A nanobody against an anti-sigma factor antagonist

The target, an anti-sigma factor antagonist from Pseudomonadaceae: MSAQLIADKSVIRLQGEIDFANAKALQAQLSASVSQAGKQVRVDLSGVEHANSVGLSLLLSAARNAEAAGAQLVFSGLPQQLQSMAAVCGLEDWLAEHAATDSVQQQENP

The starting nanobody, numbered sequentially rather than by an antibody scheme: QVQLVESGGGSVQPGESLRLSCQASGRLSRLYSMAWYRQAPGKQRELVARIVDDDVLVYGDSAWGRFTISRDNTRNTVYLQMTSLNVEDTAVYYCNGSPNPLPYPDDDDDYWGRGTQVTVSS

Predicted starting complex, target first:
């Protein structure tokens, strides 16, 4: 199965499978899309049906590219497989940092 | 050197389908990805779809759900299957070939076809 990336300016949607077969090409396309998405970027993973450990590497790379571009990046719709793997790999705090920015800070006070 | 020739454009009615083809020739090992872009009168050129190594498909927001990019490596041809066409899809469609993994066009390094007109009108 292939992976699909839908680029809608500040929103990048991933769909399908993330596995070793497509990870290198997908990482390149995602990294470049993040670099072009502007100062606030959301990577929506709700369409990802299957992901293995390479999926975490993809998320780390995207966050690194956003930081290099001076952008804030959040993830949404994280598949349970990636959340479970993040917990096993000690990345829960890192993942929460990028997810929590999306859910809470849009309702900040003056 | 890479040459790209589009075909399959034409006039159709809203709701109909059309299939564009882009045949590549020349030094094809230089192509990392192939893509379709379009430009309507008075609008900026926009990505329609890109294909990388048959494994990764990239779609612009306007194409998602209606258009499908595919590649036939034995014929060195990239296709754009367009369905549910509407008048806003009227544009010149350009085939693009890129030697780089970038998700945007590079007028200096990319290869471009001359374009094929698609017109959707009732």
């Amino acid at each position: 199965m292939s992976a699909q990336l839908i680029a809608d300016k500040s929103v990048i949607r991933l769909q399908g499978e993330i596995d070793f077969a497509n990870a290198k090409a997908l990482q390149a396309q995602l990294s470049a899309s993040v670099s072009q998405a502007g100062k606030q970027v959301r990577v929506d993973l709700s369409g990802v049906e299957h992901a293995n450990s390479v999926g975490l590497s993809l998320l780390l790379s995207a966050a690194r590219n956003a930081e290099a571009a001076g952008a804030q990046l959040v993830f949404s719709g994280l598949p349970q497989q990636l959340q479970s793997m993040a917990a096993v790999c000690g990345l829960e705090d890192w993942l929460a940092e990028h997810a929590a920015t999306d859910s809470v800070q849009q309702q900040e006070n003056p | 050197q890479v040459q790209l020739v589009e075909s399959g454009g034409g006039s159709v009615q809203p709701g109909e389908s059309l299939r564009l083809s882009c045949q590549a020739s020349g030094r094809l090992s230089r192509l990392y990805s192939m893509a379709w872009y379009r430009q309507a009168p008075g609008k900026q050129r926009e990505l329609v779809a890109r294909i990388v190594d048959d494994d990764v498909l990239v779609y612009g927001d306007s194409a998602w759900g209606r258009f499908t990019i595919s590649r036939d490596n034995t014929r060195n041809t990239v296709y754009l299957q367009m369905t549910s066409l509407n008048v806003e899809d009227t544009a010149v469609y350009y085939c693009n070939g890129s030697p780089n993994p970038l998700p945007y066009p590079d007028d200096d390094d990319d290869y471009w076809g001359r374009g094929t007109q698609v017109t959707v009108s009732s």

The site is a strand near the target's N terminus and the helix beside it. The binder's CDR2 pairs with that strand, with D55, L57 and Y59 making backbone hydrogen bonds to the target's A3, L5 and A7. Between them, the binder's V56 rests on target A25 and L26, and its V58 on target L5 and Q29. Framework W64 covers target Q4, I6 and Q15, while P103 of CDR3 reaches target A32. Every structure and binding effect we discuss, however plausible, is computed rather than measured.

We begin with the starting design as the running best. Relative to it, D55->E + L57->I + Y59->G makes the binder a far poorer predicted binder of the target. All three positions hydrogen bond to the target strand, and the mutant has no reliable pose. Glycine may make the pairing segment too flexible, but we cannot separate the mutations.

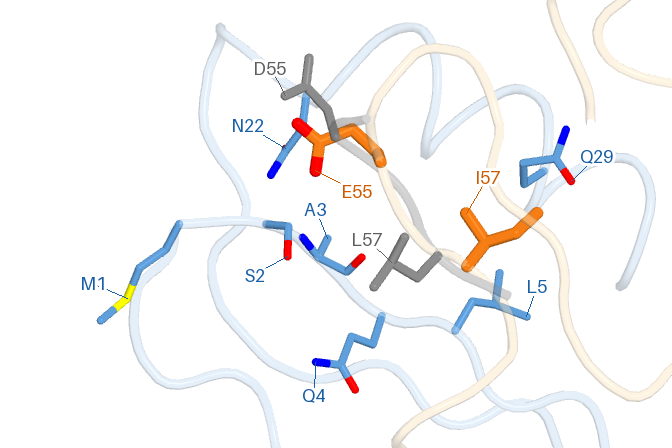
L57->I and D55->E, laid onto the earlier pose near target A3, Q4, L5 and N22, with old side chains gray, new ones orange and target residues blue. Only one of the repeated predictions is pictured each time, with dashes for its possible hydrogen bonds; only those that persist from model to model count as bonds in the text.

If V56->N is made, the binder is predicted to bind much worse. The valine sits against A25 and L26 on the target helix, and with asparagine no convincing complex forms. The likely reason is that a polar amide gives up water here and finds only nonpolar side chains in return.

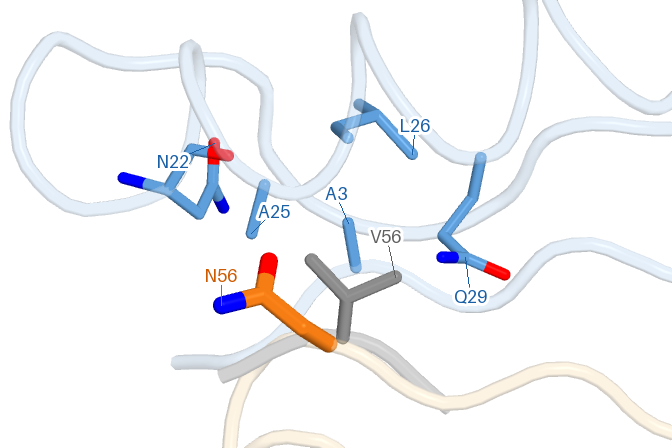
V56->N, laid onto the earlier pose near target A25 and L26.

With L57->M + V58->I, the modelled complex seems far more loosely bound. The leucine lies on target Q4 and the valine on target L5 and Q29, and the mutant's placement is uncertain. Both replacements are hydrophobic, which suggests that shape matters too, though either could be responsible.

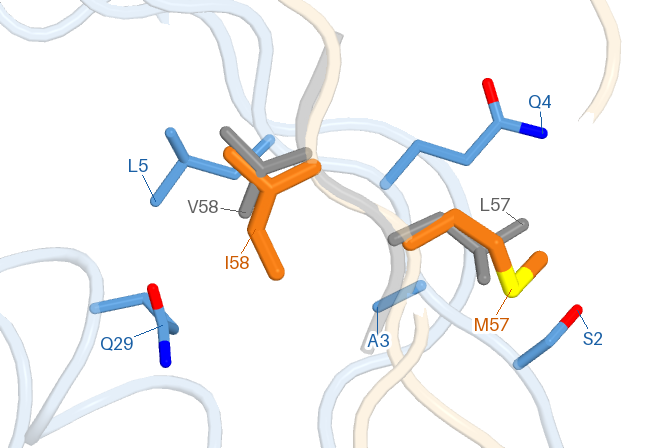
L57->M and V58->I, with target Q4, L5 and Q29.

In silico, V58->L should sharply lower affinity for the target. This time position 58 changes alone, and the pose again becomes unreliable. Valine is compact and favors strands, whereas leucine reaches farther and may not fit against the target's L5 and Q29.

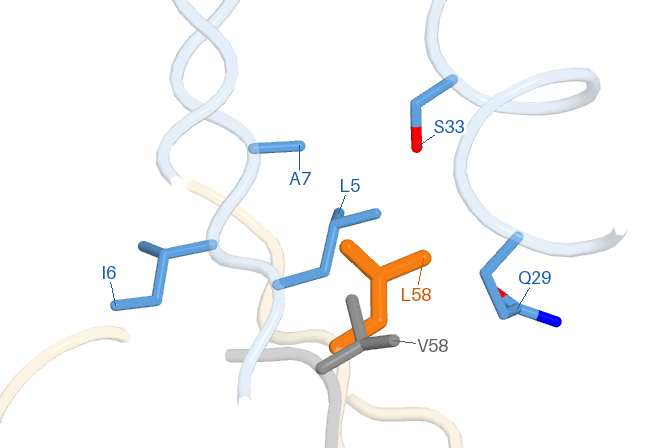
V58->L, with target L5, A7 and Q29.

Relative to the running best, Y32->P gives a roughly equivalent binder in the prediction. This CDR1 tyrosine only grazes target A25, A28 and Q29, and the proline makes no lasting contact. Those glancing contacts appear to be worth little, and we stay with the starting design.

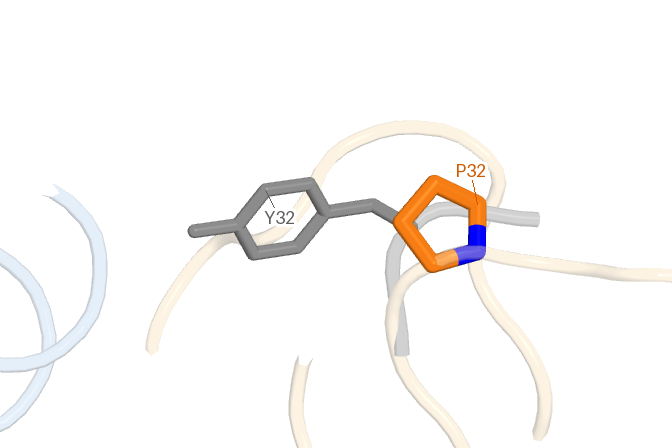
Y32->P, with the old binder laid onto the new pose and no target residue close enough to draw.

If Y104->I is made, the binder is expected to bind far worse. This CDR3 tyrosine has no persistent contact with the target, yet the isoleucine mutant cannot be placed with confidence. The contacts do not explain this, although the tyrosine might help shape its loop.

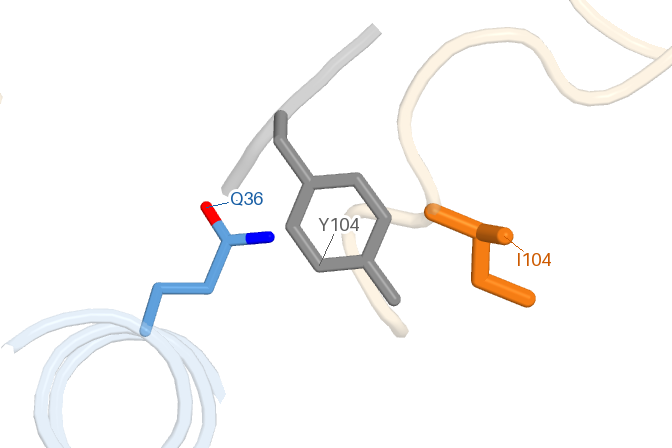
Y104->I, laid onto the earlier pose near target Q36.

With D54->S + Y59->E + Y104->G, the computed complex seems much more loosely bound. The binder's D54 only brushes target S2, but Y59 pairs with target L5 and A7, and no dependable pose remains. Glutamate adds negative charge to a segment that runs toward the target's D8. That may hurt, but so may losing Y104 again.

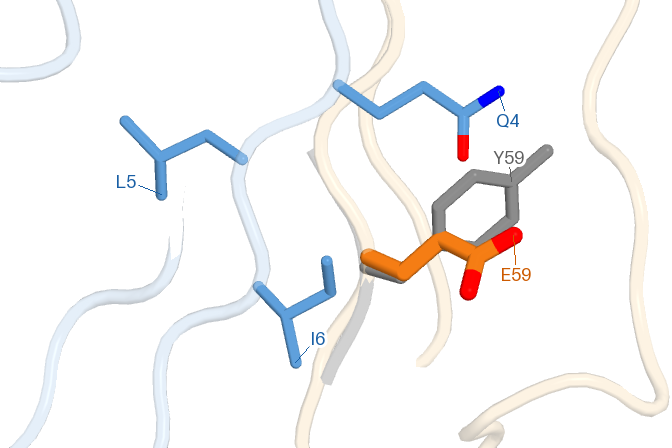
Y59->E, laid onto the earlier pose near target Q4, L5 and I6.

In silico, L57->V + P101->I + Y104->I should greatly lower affinity. The binder's L57 belongs to the paired strand, and its P101 lightly touches target A28 and Q29. The mutant has no settled pose, but Y104->I does that alone, so we learn little about the other two.

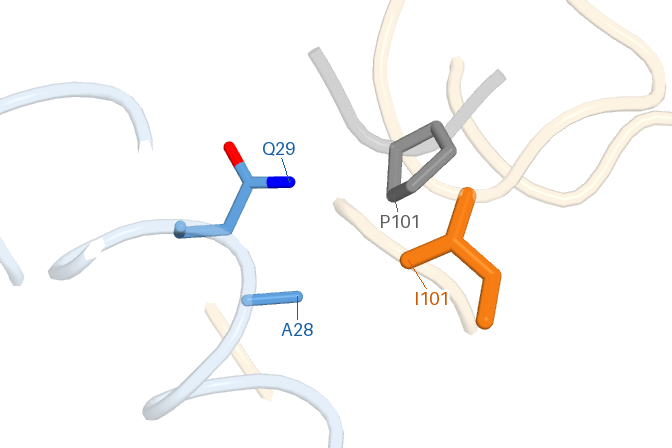
P101->I, laid onto the earlier pose near target A28 and Q29.

Relative to the running best, V58->Y + P101->S yields a much poorer binder in the model. No trustworthy pose is found. An aromatic ring where valine meets target L5 and Q29 fits our suspicion that space is tight, though serine could also loosen CDR3.

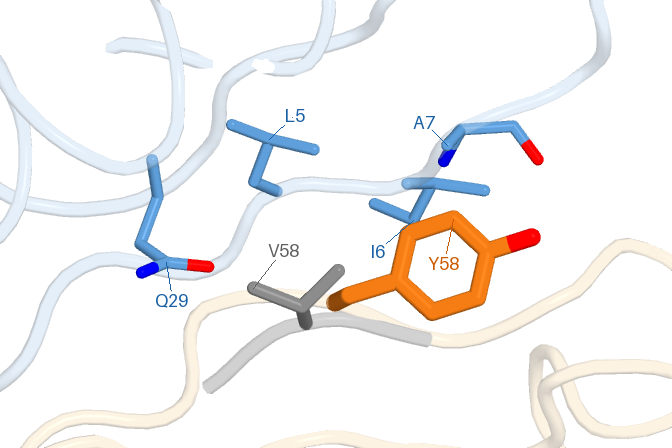
V58->Y, laid onto the earlier pose near target L5, A7 and Q29.

If D53->P is made, the binder is predicted to bind better. Proline only skims target A25, just as the aspartate does, and the gains appear next door. The binder's D54 now rests against target A21 and N22, and its D55 against target S2. Proline restricts the backbone, so it plausibly holds this CDR2 turn in a shape that suits the target. This mutant becomes the running best.

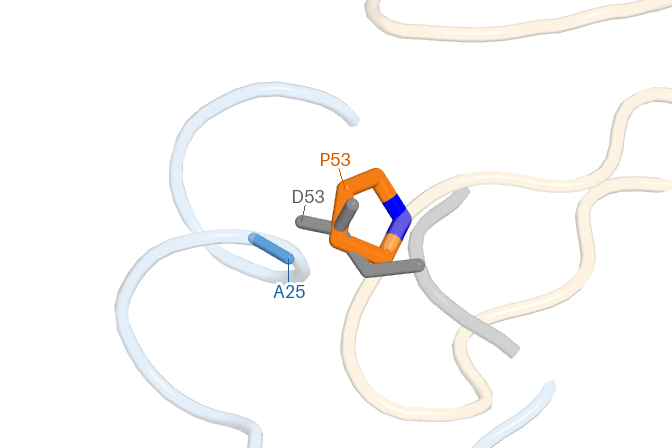
D53->P, with target A25.

With L102->D, the predicted complex seems about as tightly bound. The leucine lies against target A28, while the aspartate has no steady partner, and a backbone hydrogen bond from the binder's P101 to target Q29 also disappears. Those contacts seem dispensable, and the running best is unchanged.

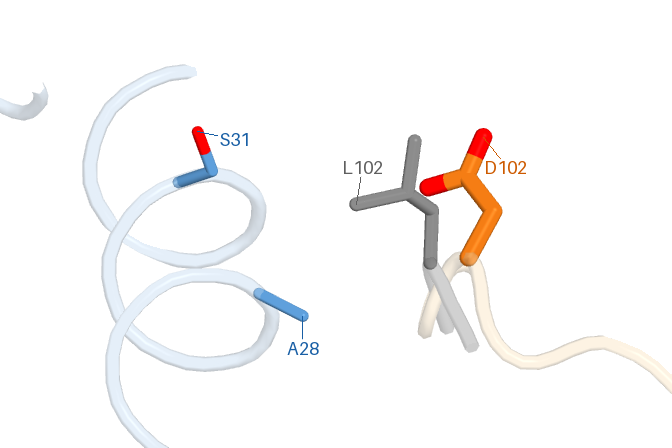
L102->D, with target A28 and S31.

In silico, L57->T + D110->N should lower affinity by a wide margin. The binder's L57 pairs with target A3 and L5 and covers Q4, whereas its D110 has no regular target contact. The mutant gives no credible pose. Threonine offers Q4 less nonpolar surface, but an indirect effect on CDR3 is also possible.

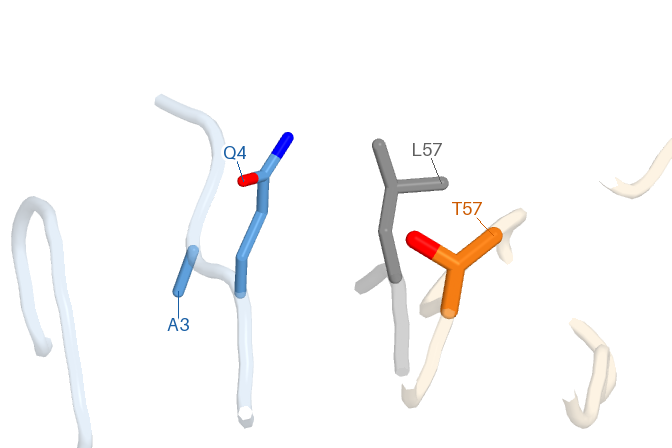
L57->T, with target A3 and Q4.

Relative to the running best, P53->I + V56->R + Y59->R makes a far poorer predicted binder. The mutant cannot be positioned reliably. It gives up the helpful proline, alters a strand-pairing residue, and puts a long, charged side chain where valine meets target A25 and L26. That last change echoes V56->N, but any of them could contribute.

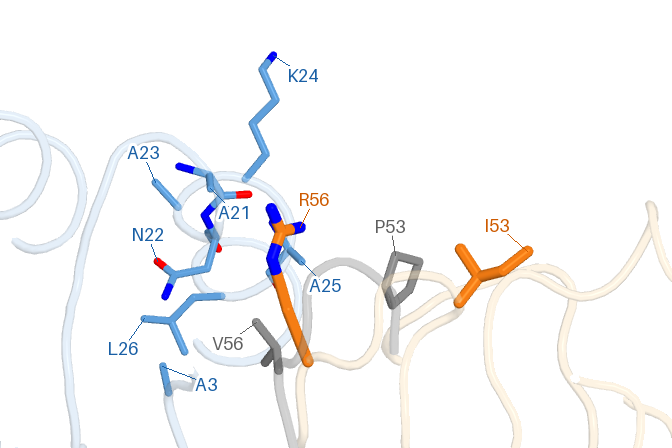
V56->R and P53->I, laid onto the earlier pose near target N22, A25 and L26.

If L57->T + P103->A is made, the binder is expected to bind much worse. Here we do have a pose to inspect. Threonine keeps the backbone bonds to target A3 and L5 but loses the packing on Q4, and alanine gives up the proline's contact with target Q29 and A32. The binder's D61 also loses a backbone hydrogen bond to target A7. The grip appears to weaken on both strand and helix.

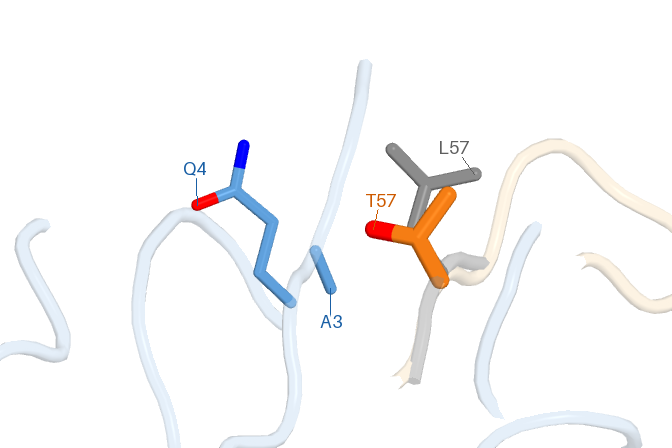
L57->T, with target A3 and Q4.

With L57->T + L102->D + P103->A, the modelled complex seems more tightly bound. The binder's T57 again keeps the strand pairing, D102 grazes target A32, and A103 grazes target Q29 and A32. Meanwhile the binder's Y104 comes to rest on target Q36.

This differs from the previous mutant only by L102->D, which is neutral alone, so its effect depends on its company. Perhaps aspartate and alanine together let CDR3 settle differently along the helix. We carry all three mutations forward.

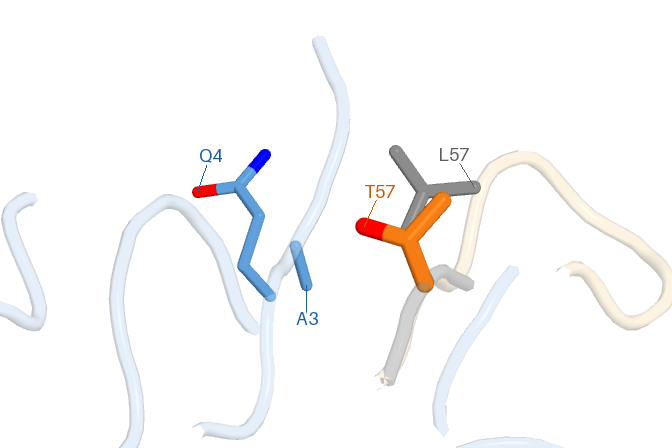
L57->T, with target A3 and Q4.

In silico, L28->I + T57->Y should raise affinity for the target. The binder's position 28, in CDR1, makes no sustained contact before or after. Tyrosine at 57 preserves the backbone bonds to target A3 and L5 and extends to pack on S2. That added surface is the more obvious explanation, though neither mutation is tested alone. Both join the running best.

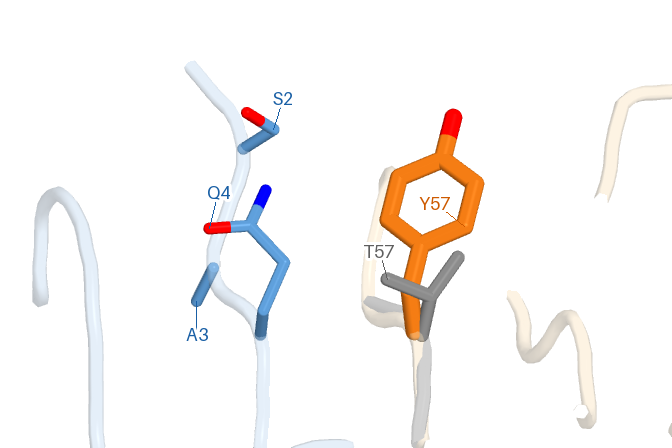
T57->Y, with target S2, A3 and Q4.

Relative to the running best, P53->F + D54->A + D55->F leaves a far poorer binder by prediction. The binder's D54 lies against target A21 and N22, and its D55 touches target S2 and bonds to A3. With the turn rewritten, no clear pose emerges. Bulky rings may suit neither the turn nor this fairly polar patch, and the proline's restraint is gone too.

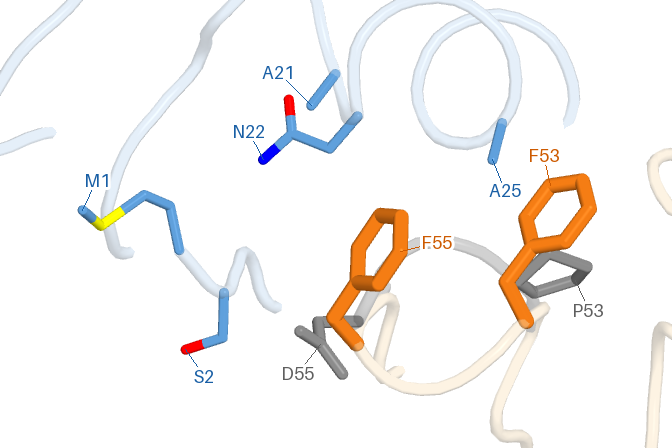
D55->F and P53->F, laid onto the earlier pose near target S2, A21, N22 and A25.

If Y57->L + Y59->H + Y104->R is made, the binder is predicted to bind far worse. The first two tyrosines pair with the target strand, and the third now lightly touches target A32, S35 and Q36. The mutant's pose is unreliable. Leucine at 57 is compatible with the earlier poses, so suspicion falls more on 59 and 104, without singling out either.

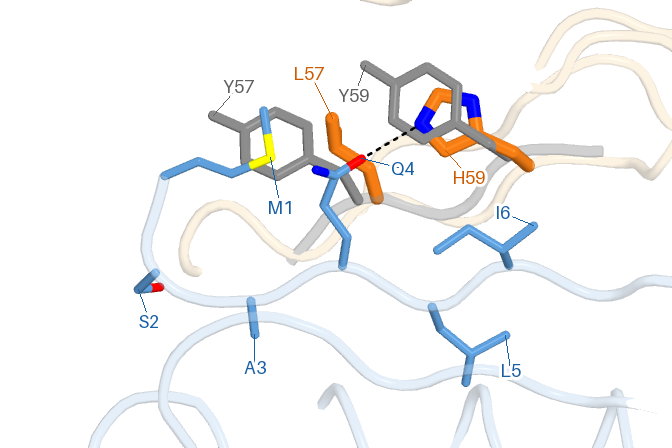
Y59->H and Y57->L, with the target's M1 through I6.

The best design overall carries L28->I + D53->P + L57->Y + L102->D + P103->A. It has a confidently modelled interface and is predicted to bind far better than the starting nanobody.

Its sequence: QVQLVESGGGSVQPGESLRLSCQASGRISRLYSMAWYRQAPGKQRELVARIVPDDVYVYGDSAWGRFTISRDNTRNTVYLQMTSLNVEDTAVYYCNGSPNPDAYPDDDDDYWGRGTQVTVSS

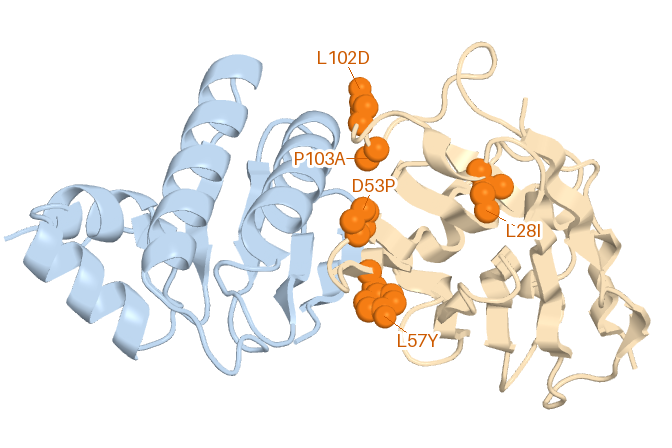
The whole final complex, with the target pale blue, the binder pale orange and side chains that differ from the start as orange spheres.

So what does this target want? The predictions favor a binder that pairs its backbone with target A3, L5 and A7, here through D55, Y57, Y59 and D61. They favor small hydrophobic side chains alongside, with valine at 56 against target A25 and L26 and valine at 58 against target L5 and Q29. Polar replacements at 56 and larger ones at 58 are best avoided. The binder's V52 on target Q29 and W64 on target Q4, I6 and Q15 complete the interface, though neither is varied.

In the CDR2 turn, the predictions favor proline at 53, with the neighboring aspartates meeting target S2, A21 and N22. Position 57 accepts several side chains depending on context, and the best design has a tyrosine that reaches target S2. Tyrosine is the safer choice at 59, although it is only ever replaced along with other residues, and at 104, despite its light contact. Finally, the predictions favor D102 and A103 in combination with the change at 57, so CDR3 mutations are best judged together with their neighbors.